Designing a minibinder against a bacterial polymerase beta nucleotidyltransferase domain-containing protein

Target sequence: MELDTVTVTQRKEALERELHRIIATLIEQYKPEKIILFGSLATGRMHEWSDIDLLIIKETDKRPLDRPTDIMAMRNYPRIAMDIFIYTPQELAYLMKHGSQFIEEILEQGKVLYEKDNQGVASSSA

Starting binder: SEKIKKIFKLISNFLEKTKKLIEIIIKDYEKNKNSSFSSQIFRLELYPLANLFPQFIFRLKRIL

Predicted starting complex, target first:
Amino acid sequence: MELDTVTVTQRKEALERELHRIIATLIEQYKPEKIILFGSLATGRMHEWSDIDLLIIKETDKRPLDRPTDIMAMRNYPRIAMDIFIYTPQELAYLMKHGSQFIEEILEQGKVLYEKDNQGVASSSA
Amino acid sequence: SEKIKKIFKLISNFLEKTKKLIEIIIKDYEKNKNSSFSSQIFRLELYPLANLFPQFIFRLKRIL
């Protein structure tokens, strides 16, 4: 099989297991308000070098560019290409008000993986 | 080798994401240039682009 369909399936399962582990670590150690998966993994187009793209909503007084450092230093940080984008709730609201295409596409095409205090909205599940 | 393939793919993905973000930022700027456009919103628009580079370097170091 030229492009191994079994290999792609096994890769997808491994990436999803890795994602599950990093999400659990984020919830326990970083304690975000919300985590949204977007990009190629959210659309289902998987390759050996597929990226994980996460939008993380976190109340913090850290400068935007300093925020990923805490996550990248975690021992469970994955070896695969993973890009993390961290905004406060206020920053997210501000970007939405101004019509940010980056945020709009994520909210339209992404999958909510975790939301703190979610009482009336079902979370995405496996 | 498999390492070289990983590096090339990492670079390709980084460049593709960078191009897309630049296009998005330019379009958002053009849509807002005739209205109130604070330095705060501009910094937030640039953040995804500025954020990609340190994460790319981190992953490259782990491959090398």

All structures and effects described here are unverified predictions, computed rather than measured.

1. The starting binder is the first template. Its Ile41, in helix 2, rests against the target's Tyr94, Leu95 and His98. Is the Ile41 to Phe candidate a worse binder? Prediction: no, it is equivalent. The ring keeps those partners and reaches target Ser100, suggesting room for a larger hydrophobic group but no reward. The template stays.

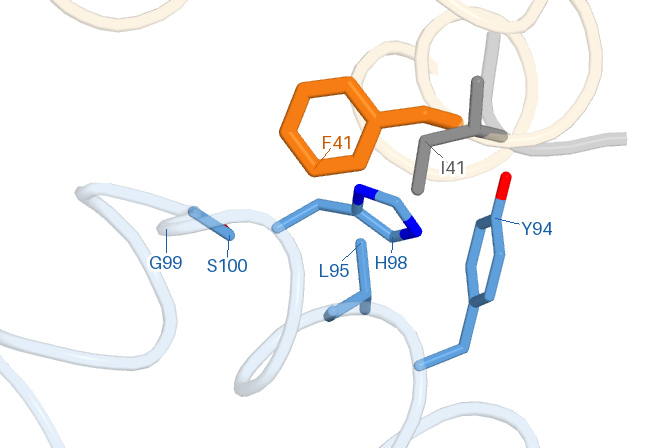
Ile41 to Phe (old side chain gray, new orange) near target Tyr94, Leu95 and His98 (blue). These views use one predicted model apiece and draw its polar contacts as dashes; the text follows the consensus of the predictions, so the two can differ.

2. Binder Arg59, late in helix 2, touches target Ala81, hydrogen-bonds to the Met82 backbone and pairs with Asp83. Can Arg59 to Lys out-bind the template? Prediction: yes, it can. Lysine forms salt bridges with both Asp51 and Asp83, so its compact charge may suit this acidic patch better. This becomes the template.

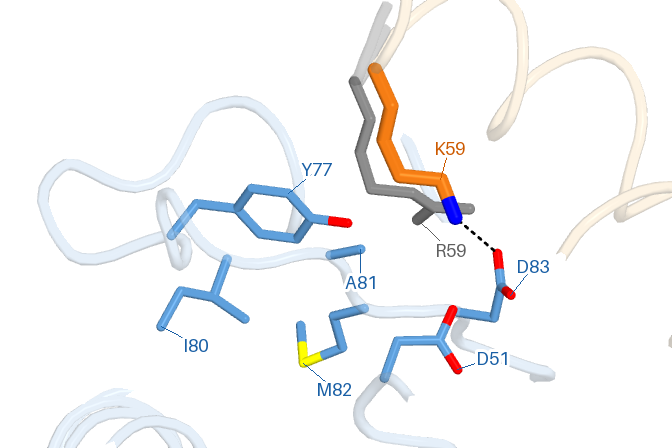
Arg59 to Lys near target Asp51, Met82 and Asp83.

3. Binder Lys27, in helix 1, grazes target Gln101, Phe37 has no steady partner, and Arg62 contacts target Pro78 and Arg79. How do Lys27 to Arg, Phe37 to Ala and Arg62 to Asn compare? Prediction: they probably outperform the template. Arg27 hydrogen-bonds to target Gln101 and pairs with Glu105, Ala37 meets His98, and Asn62 removes a positive charge near Arg79. Any could help, and all are carried forward.

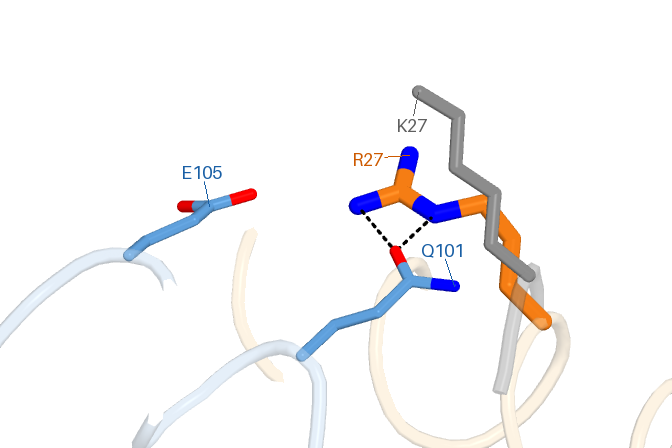
Lys27 to Arg near target Gln101 and Glu105.

4. In helix 2, Ala37 and Ile41 touch target His98, Pro48 lies against Phe85, Tyr87 and Phe102, and Gln55 hydrogen-bonds to the Ile84 backbone. With Ala37 to Ile, Ile41 to Met, Pro48 to Gln and Gln55 to Val, does binding go down? Prediction: yes, it drops sharply. Val55 loses the hydrogen bond and Gln48 puts a polar group among aromatic rings, both plausible costs. The template stays.

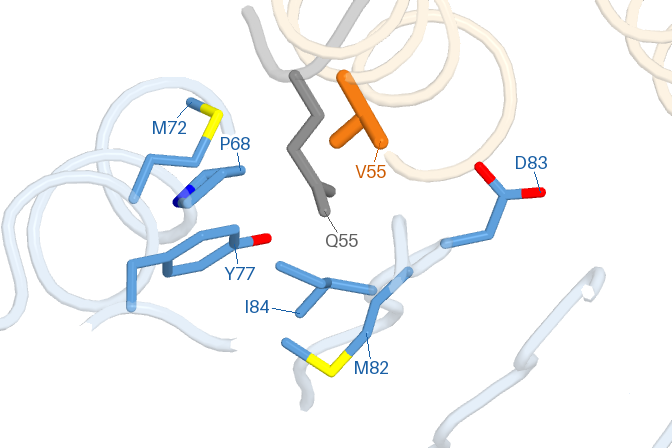
Gln55 to Val near target Met72, Asp83 and Ile84.

5. Binder Lys17, in helix 1, pairs with target Asp51, Asp53 and Asp83. Asp28 contacts target Gln101, Gln40 meets Tyr94, and Phe58 covers Met72 and Tyr77. What follows from Lys17 to Gln, Asp28 to Ile, Gln40 to Phe and Phe58 to Leu? Prediction: greatly reduced binding. No reliable complex emerges, so blaming the lost lysine charge is only a guess. The template stays.

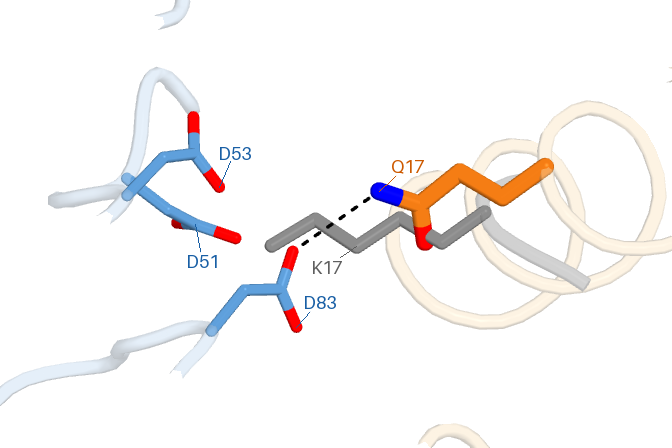
Lys17 to Gln with target Asp51, Asp53 and Asp83.

6. Besides bonding to the target's Ile84 backbone, binder Gln55 touches Pro68, Met72 and Asp83. Is Gln55 to Val alone worse than the template? Prediction: yes, much worse. Valine only brushes target Met82 and Asp83, apparently lacking the necessary reach and polar tip. This substitution could by itself explain candidate 4. The template stays.

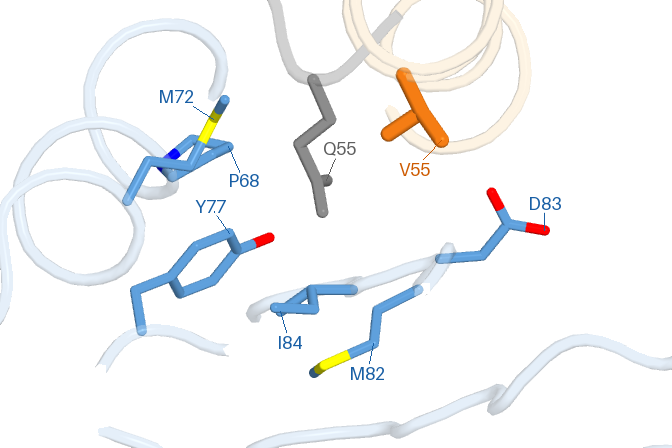
Gln55 to Val near target Met82, Asp83 and Ile84.

7. Binder Tyr47, midway along helix 2, lies against target Pro64, Arg67, Tyr87 and Glu91, while Ile41 touches His98 and Lys59 pairs with Asp83. Can Ile41 to Leu, Tyr47 to Arg and Lys59 to Arg out-bind the template? Prediction: no, they fall far short. Arg47 pairs with target Glu91 but approaches the positive Arg67. Repulsion, the missing ring and the reversal at 59 may all contribute. The template stays.

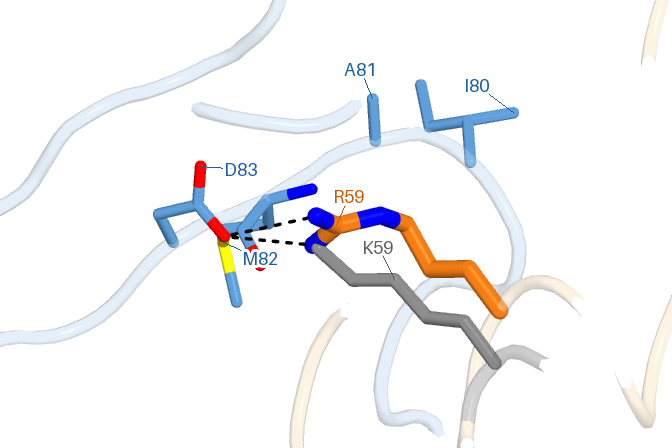
Lys59 to Arg near target Ala81, Met82 and Asp83.

8. Binder Tyr47 neighbors target Glu91, Leu52 touches Asp83 and Phe85, Phe58 covers Met72 and Tyr77, and Lys59 pairs with Asp83. How do Tyr47 to Asp, Leu52 to Gln, Phe58 to Leu and Lys59 to Arg fare? Prediction: they probably underperform the template by far. Asp47 faces the like-charged target Glu91, and Gln52 retains only Phe85. Neither charge seems to replace the ring at 47, though its effect is not isolated. The template stays.

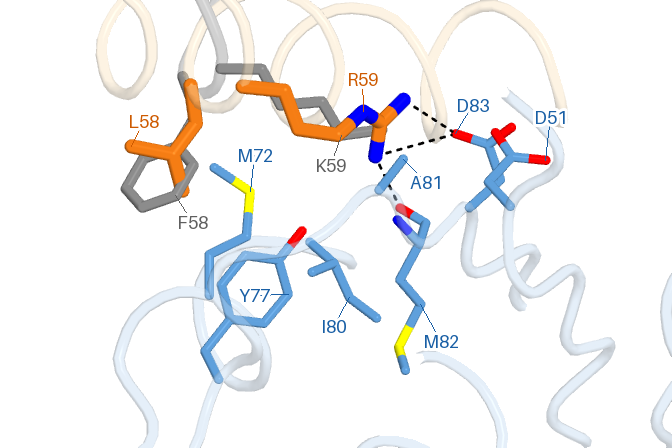
Lys59 to Arg and Phe58 to Leu near target Met72, Tyr77 and Asp83.

9. Binder Arg27 pairs with target Glu105, Asp28 bonds to the Gln101 backbone, and Gln40 touches Tyr94. With Arg27 to Phe, Asp28 to Gly and Gln40 to Asn, does binding go down? Prediction: yes, it drops. Phe27 gives up the salt bridge and Gly28 loses contact, which perhaps outweighs Asn40's new hydrogen bond to target Tyr94. The template stays.

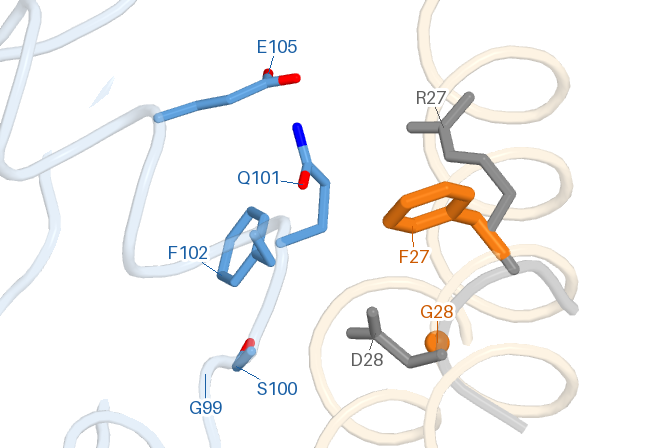
Asp28 to Gly and Arg27 to Phe near target Gln101 and Glu105.

10. Binder Lys17 engages the target's aspartate cluster, Tyr47 spans Pro64 to Tyr87, and Pro54 touches Leu65. What results from Lys17 to Asp, Tyr47 to His and Pro54 to Ala? Prediction: greatly reduced binding. Asp17 and Ala54 have no steady partners, while His47 meets target Pro64 and Phe85. Reversing the charge that faces an acidic patch is a likely contributor. The template stays.

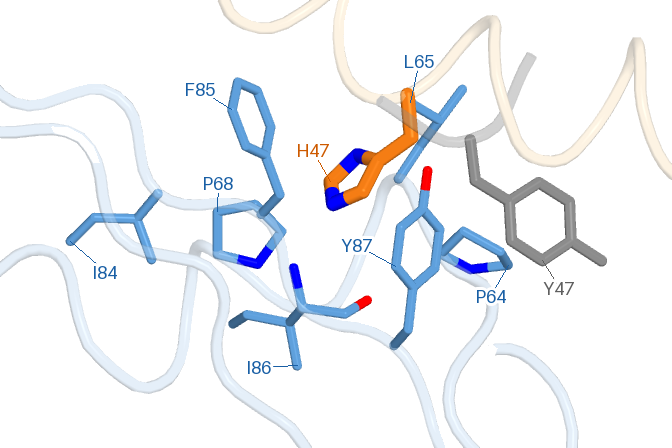
Tyr47 to His near target Pro64, Phe85 and Tyr87.

11. Binder Ala37 and Ile41 touch target His98, and Phe58 covers Met72 and Tyr77. Is the candidate with Ala37 to Gly, Ile41 to Tyr and Phe58 to Leu worse? Prediction: yes, it is. Tyr41 adds target Tyr94 and Leu95, but Gly37 loses contact and Leu58 only skims its partners. Since a ring at 41 is tolerated in candidate 1, helix-loosening glycine or the smaller leucine seems more suspect. The template stays.

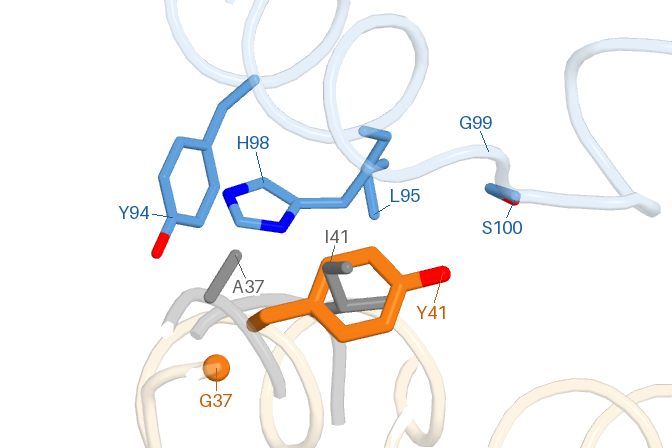
Ile41 to Tyr and Ala37 to Gly near target Tyr94, Leu95 and His98.

12. In helix 1, Lys20 pairs with target Glu105, Ile24 rests on Gln101 and Phe102, and Asp28 bonds to Gln101; in helix 2, Tyr47 adjoins target Pro64. Can Lys20 to Phe, Ile24 to Glu, Asp28 to Glu and Tyr47 to Arg out-bind the template? Prediction: no, they fall far short. The binder has no dependable placement, so contacts offer no explanation, though a charge against target Phe102 is plausibly costly. The template stays.

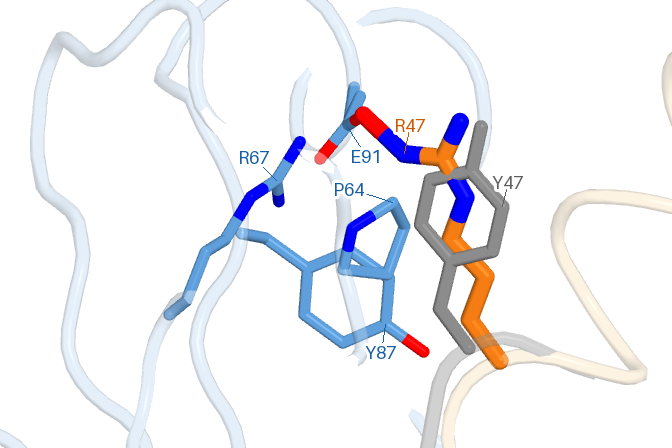
Tyr47 to Arg with target Pro64, Arg67, Tyr87 and Glu91.

13. Binder Lys31 bonds to the target's Gly99 backbone, Ala50 touches Pro64, and Gln55 bonds to Ile84. How do Lys31 to Leu, Ala50 to Phe and Gln55 to Asp compare? Prediction: they probably underperform the template by far. Both hydrogen bonds vanish, and Phe50 meets target Leu65. Asp55 pairs with target Arg75 but nears Asp83; like valine, it may be too short to replace glutamine. The template stays.

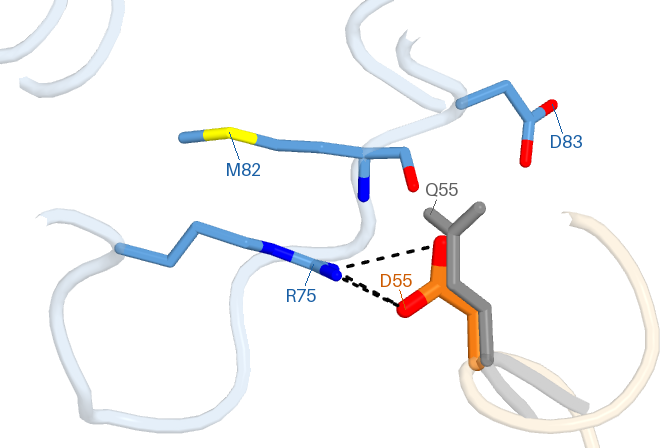
Gln55 to Asp near target Arg75 and Asp83, with the old binder laid onto the new pose.

14. Binder Arg27 pairs with target Glu105, Ala37 touches His98, Asn51 bonds to the Pro64 and Ile86 backbones, and Lys59 pairs with Asp83. With Arg27 to Lys, Ala37 to Phe, Asn51 to Ser and Lys59 to Arg, does binding go down? Prediction: yes, it drops. Lys27 loses the salt bridge, Phe37 finds no partner, and Ser51 loses its hydrogen bonds. Undoing earlier adopted substitutions may be explanation enough. The template stays.

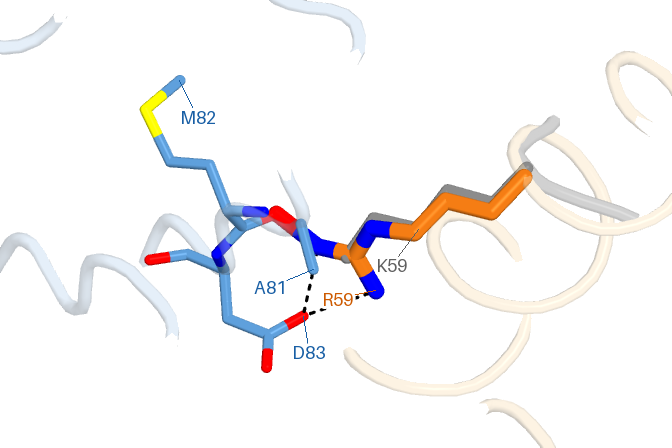
Lys59 to Arg near target Ala81, Met82 and Asp83.

15. Binder Pro54, in helix 2, leans on target Leu65. What does Pro54 to Asn do? Prediction: binding is essentially unaltered. Asparagine makes only glancing contact with Leu65, suggesting that this position contributes little. The template stays.

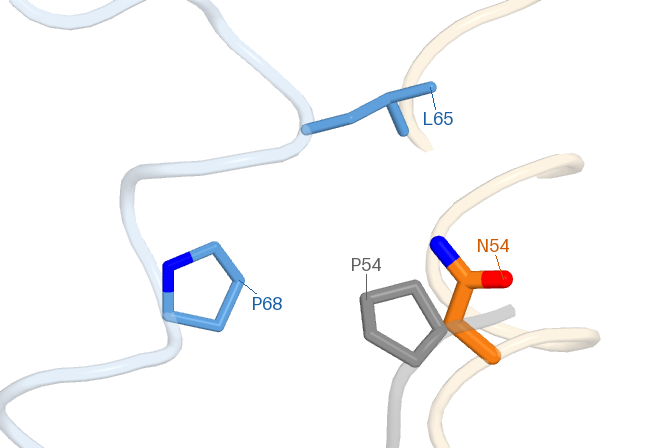
Pro54 to Asn near target Leu65 and Pro68.

16. Early in helix 1, Lys9 touches target Trp49 and Asn13 bonds to Asp51; in helix 2, Glu45 bonds to target Ser100. Is the candidate with Lys9 to Tyr, Asn13 to His and Glu45 to Arg worse? Prediction: no, it is equivalent. Tyr9 keeps target Trp49, His13 brushes it, and Arg45 bonds to the His98 and Gly99 backbones. Gains and losses may cancel. The template stays.

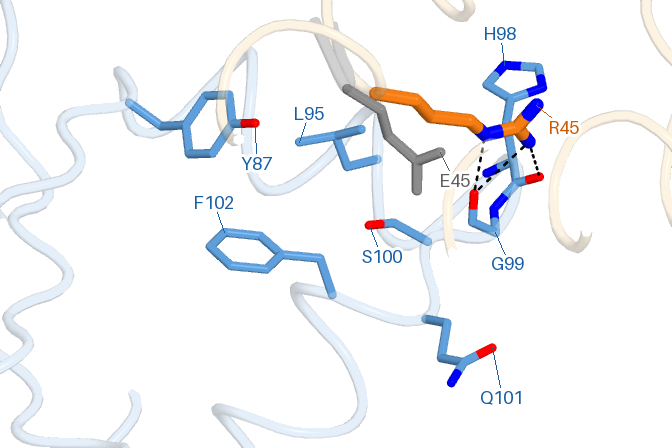
Glu45 to Arg near target His98, Gly99 and Ser100.

17. Binder Ile24 rests on target Gln101 and Phe102, Arg27 pairs with Glu105, and Asn51 bonds to Pro64 and Ile86. Can Ile24 to Trp, Arg27 to Tyr and Asn51 to Ala out-bind the template? Prediction: no, they tie. Trp24 extends to target Glu105, Tyr27 stays against Gln101, and Ala51 keeps Phe85. Broader packing may offset the lost polar contacts. The template stays.

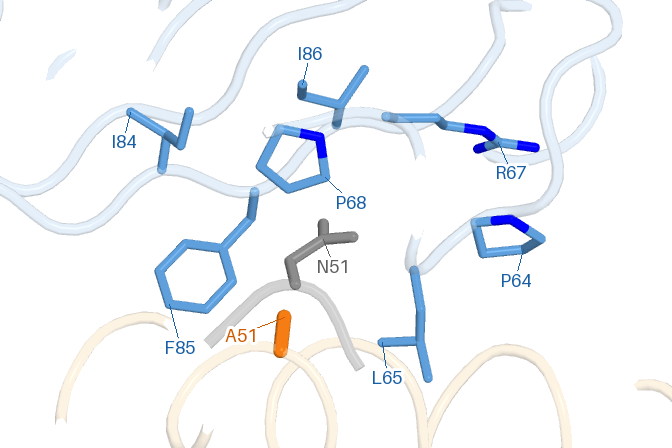
Asn51 to Ala near target Pro64, Phe85 and Ile86.

18. Binder Lys6 and Ser12 have no steady partners, Gln40 touches target Tyr94, and Pro48 lies against Phe85, Tyr87 and Phe102. How do Lys6 to Glu, Ser12 to Lys, Gln40 to Ile and Pro48 to Ala fare? Prediction: they probably outperform the template. Glu6 grazes target Ile80, Lys12 meets Trp49, Ile40 rests on Tyr94, and Ala48 keeps both phenylalanines. Added packing and a helix freed of a proline could both help, but no substitution is isolated. All are carried forward.

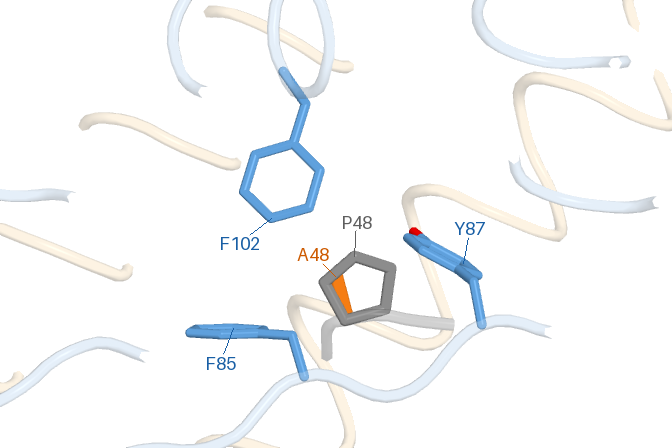
Pro48 to Ala near target Phe85, Tyr87 and Phe102.

Candidate 18, which also inherits the substitutions of candidates 2 and 3, is the best design. It is predicted to bind far better than the start, with a confidently modelled interface.

Final binder: SEKIKEIFKLIKNFLEKTKKLIEIIIRDYEKNKNSSASSIIFRLELYALANLFPQFIFKLKNIL

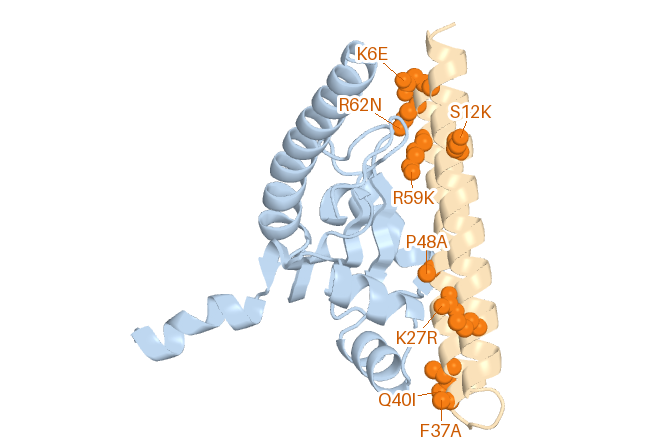
The final complex, with the target pale blue, the binder pale orange and side chains that differ from the start as orange spheres.

For this target, the predictions most clearly favor glutamine at binder position 55, reaching the target's Ile84 backbone, and lysine over arginine at 59, beside its Asp51 and Asp83. Grouped substitutions also suggest keeping Lys17 at the aspartate cluster and Asp28 against the target's Gln101 backbone.

Around these polar anchors, the predictions favor binder Tyr47 against target Pro64 and Leu65, Phe58 against Met72 and Tyr77, and hydrophobic side chains at 24, 41 and 52 facing the target's Phe102, Leu95 and Phe85. Alanine at binder positions 37 and 48, Arg27, Ile40 and Asn62 belong to improved combinations, while 41 and 54 tolerate some variation. The predictions argue against short side chains at 55 and, less directly, against a charge at 47, loss of the positive charge at 17, and glycine at 28 or 37.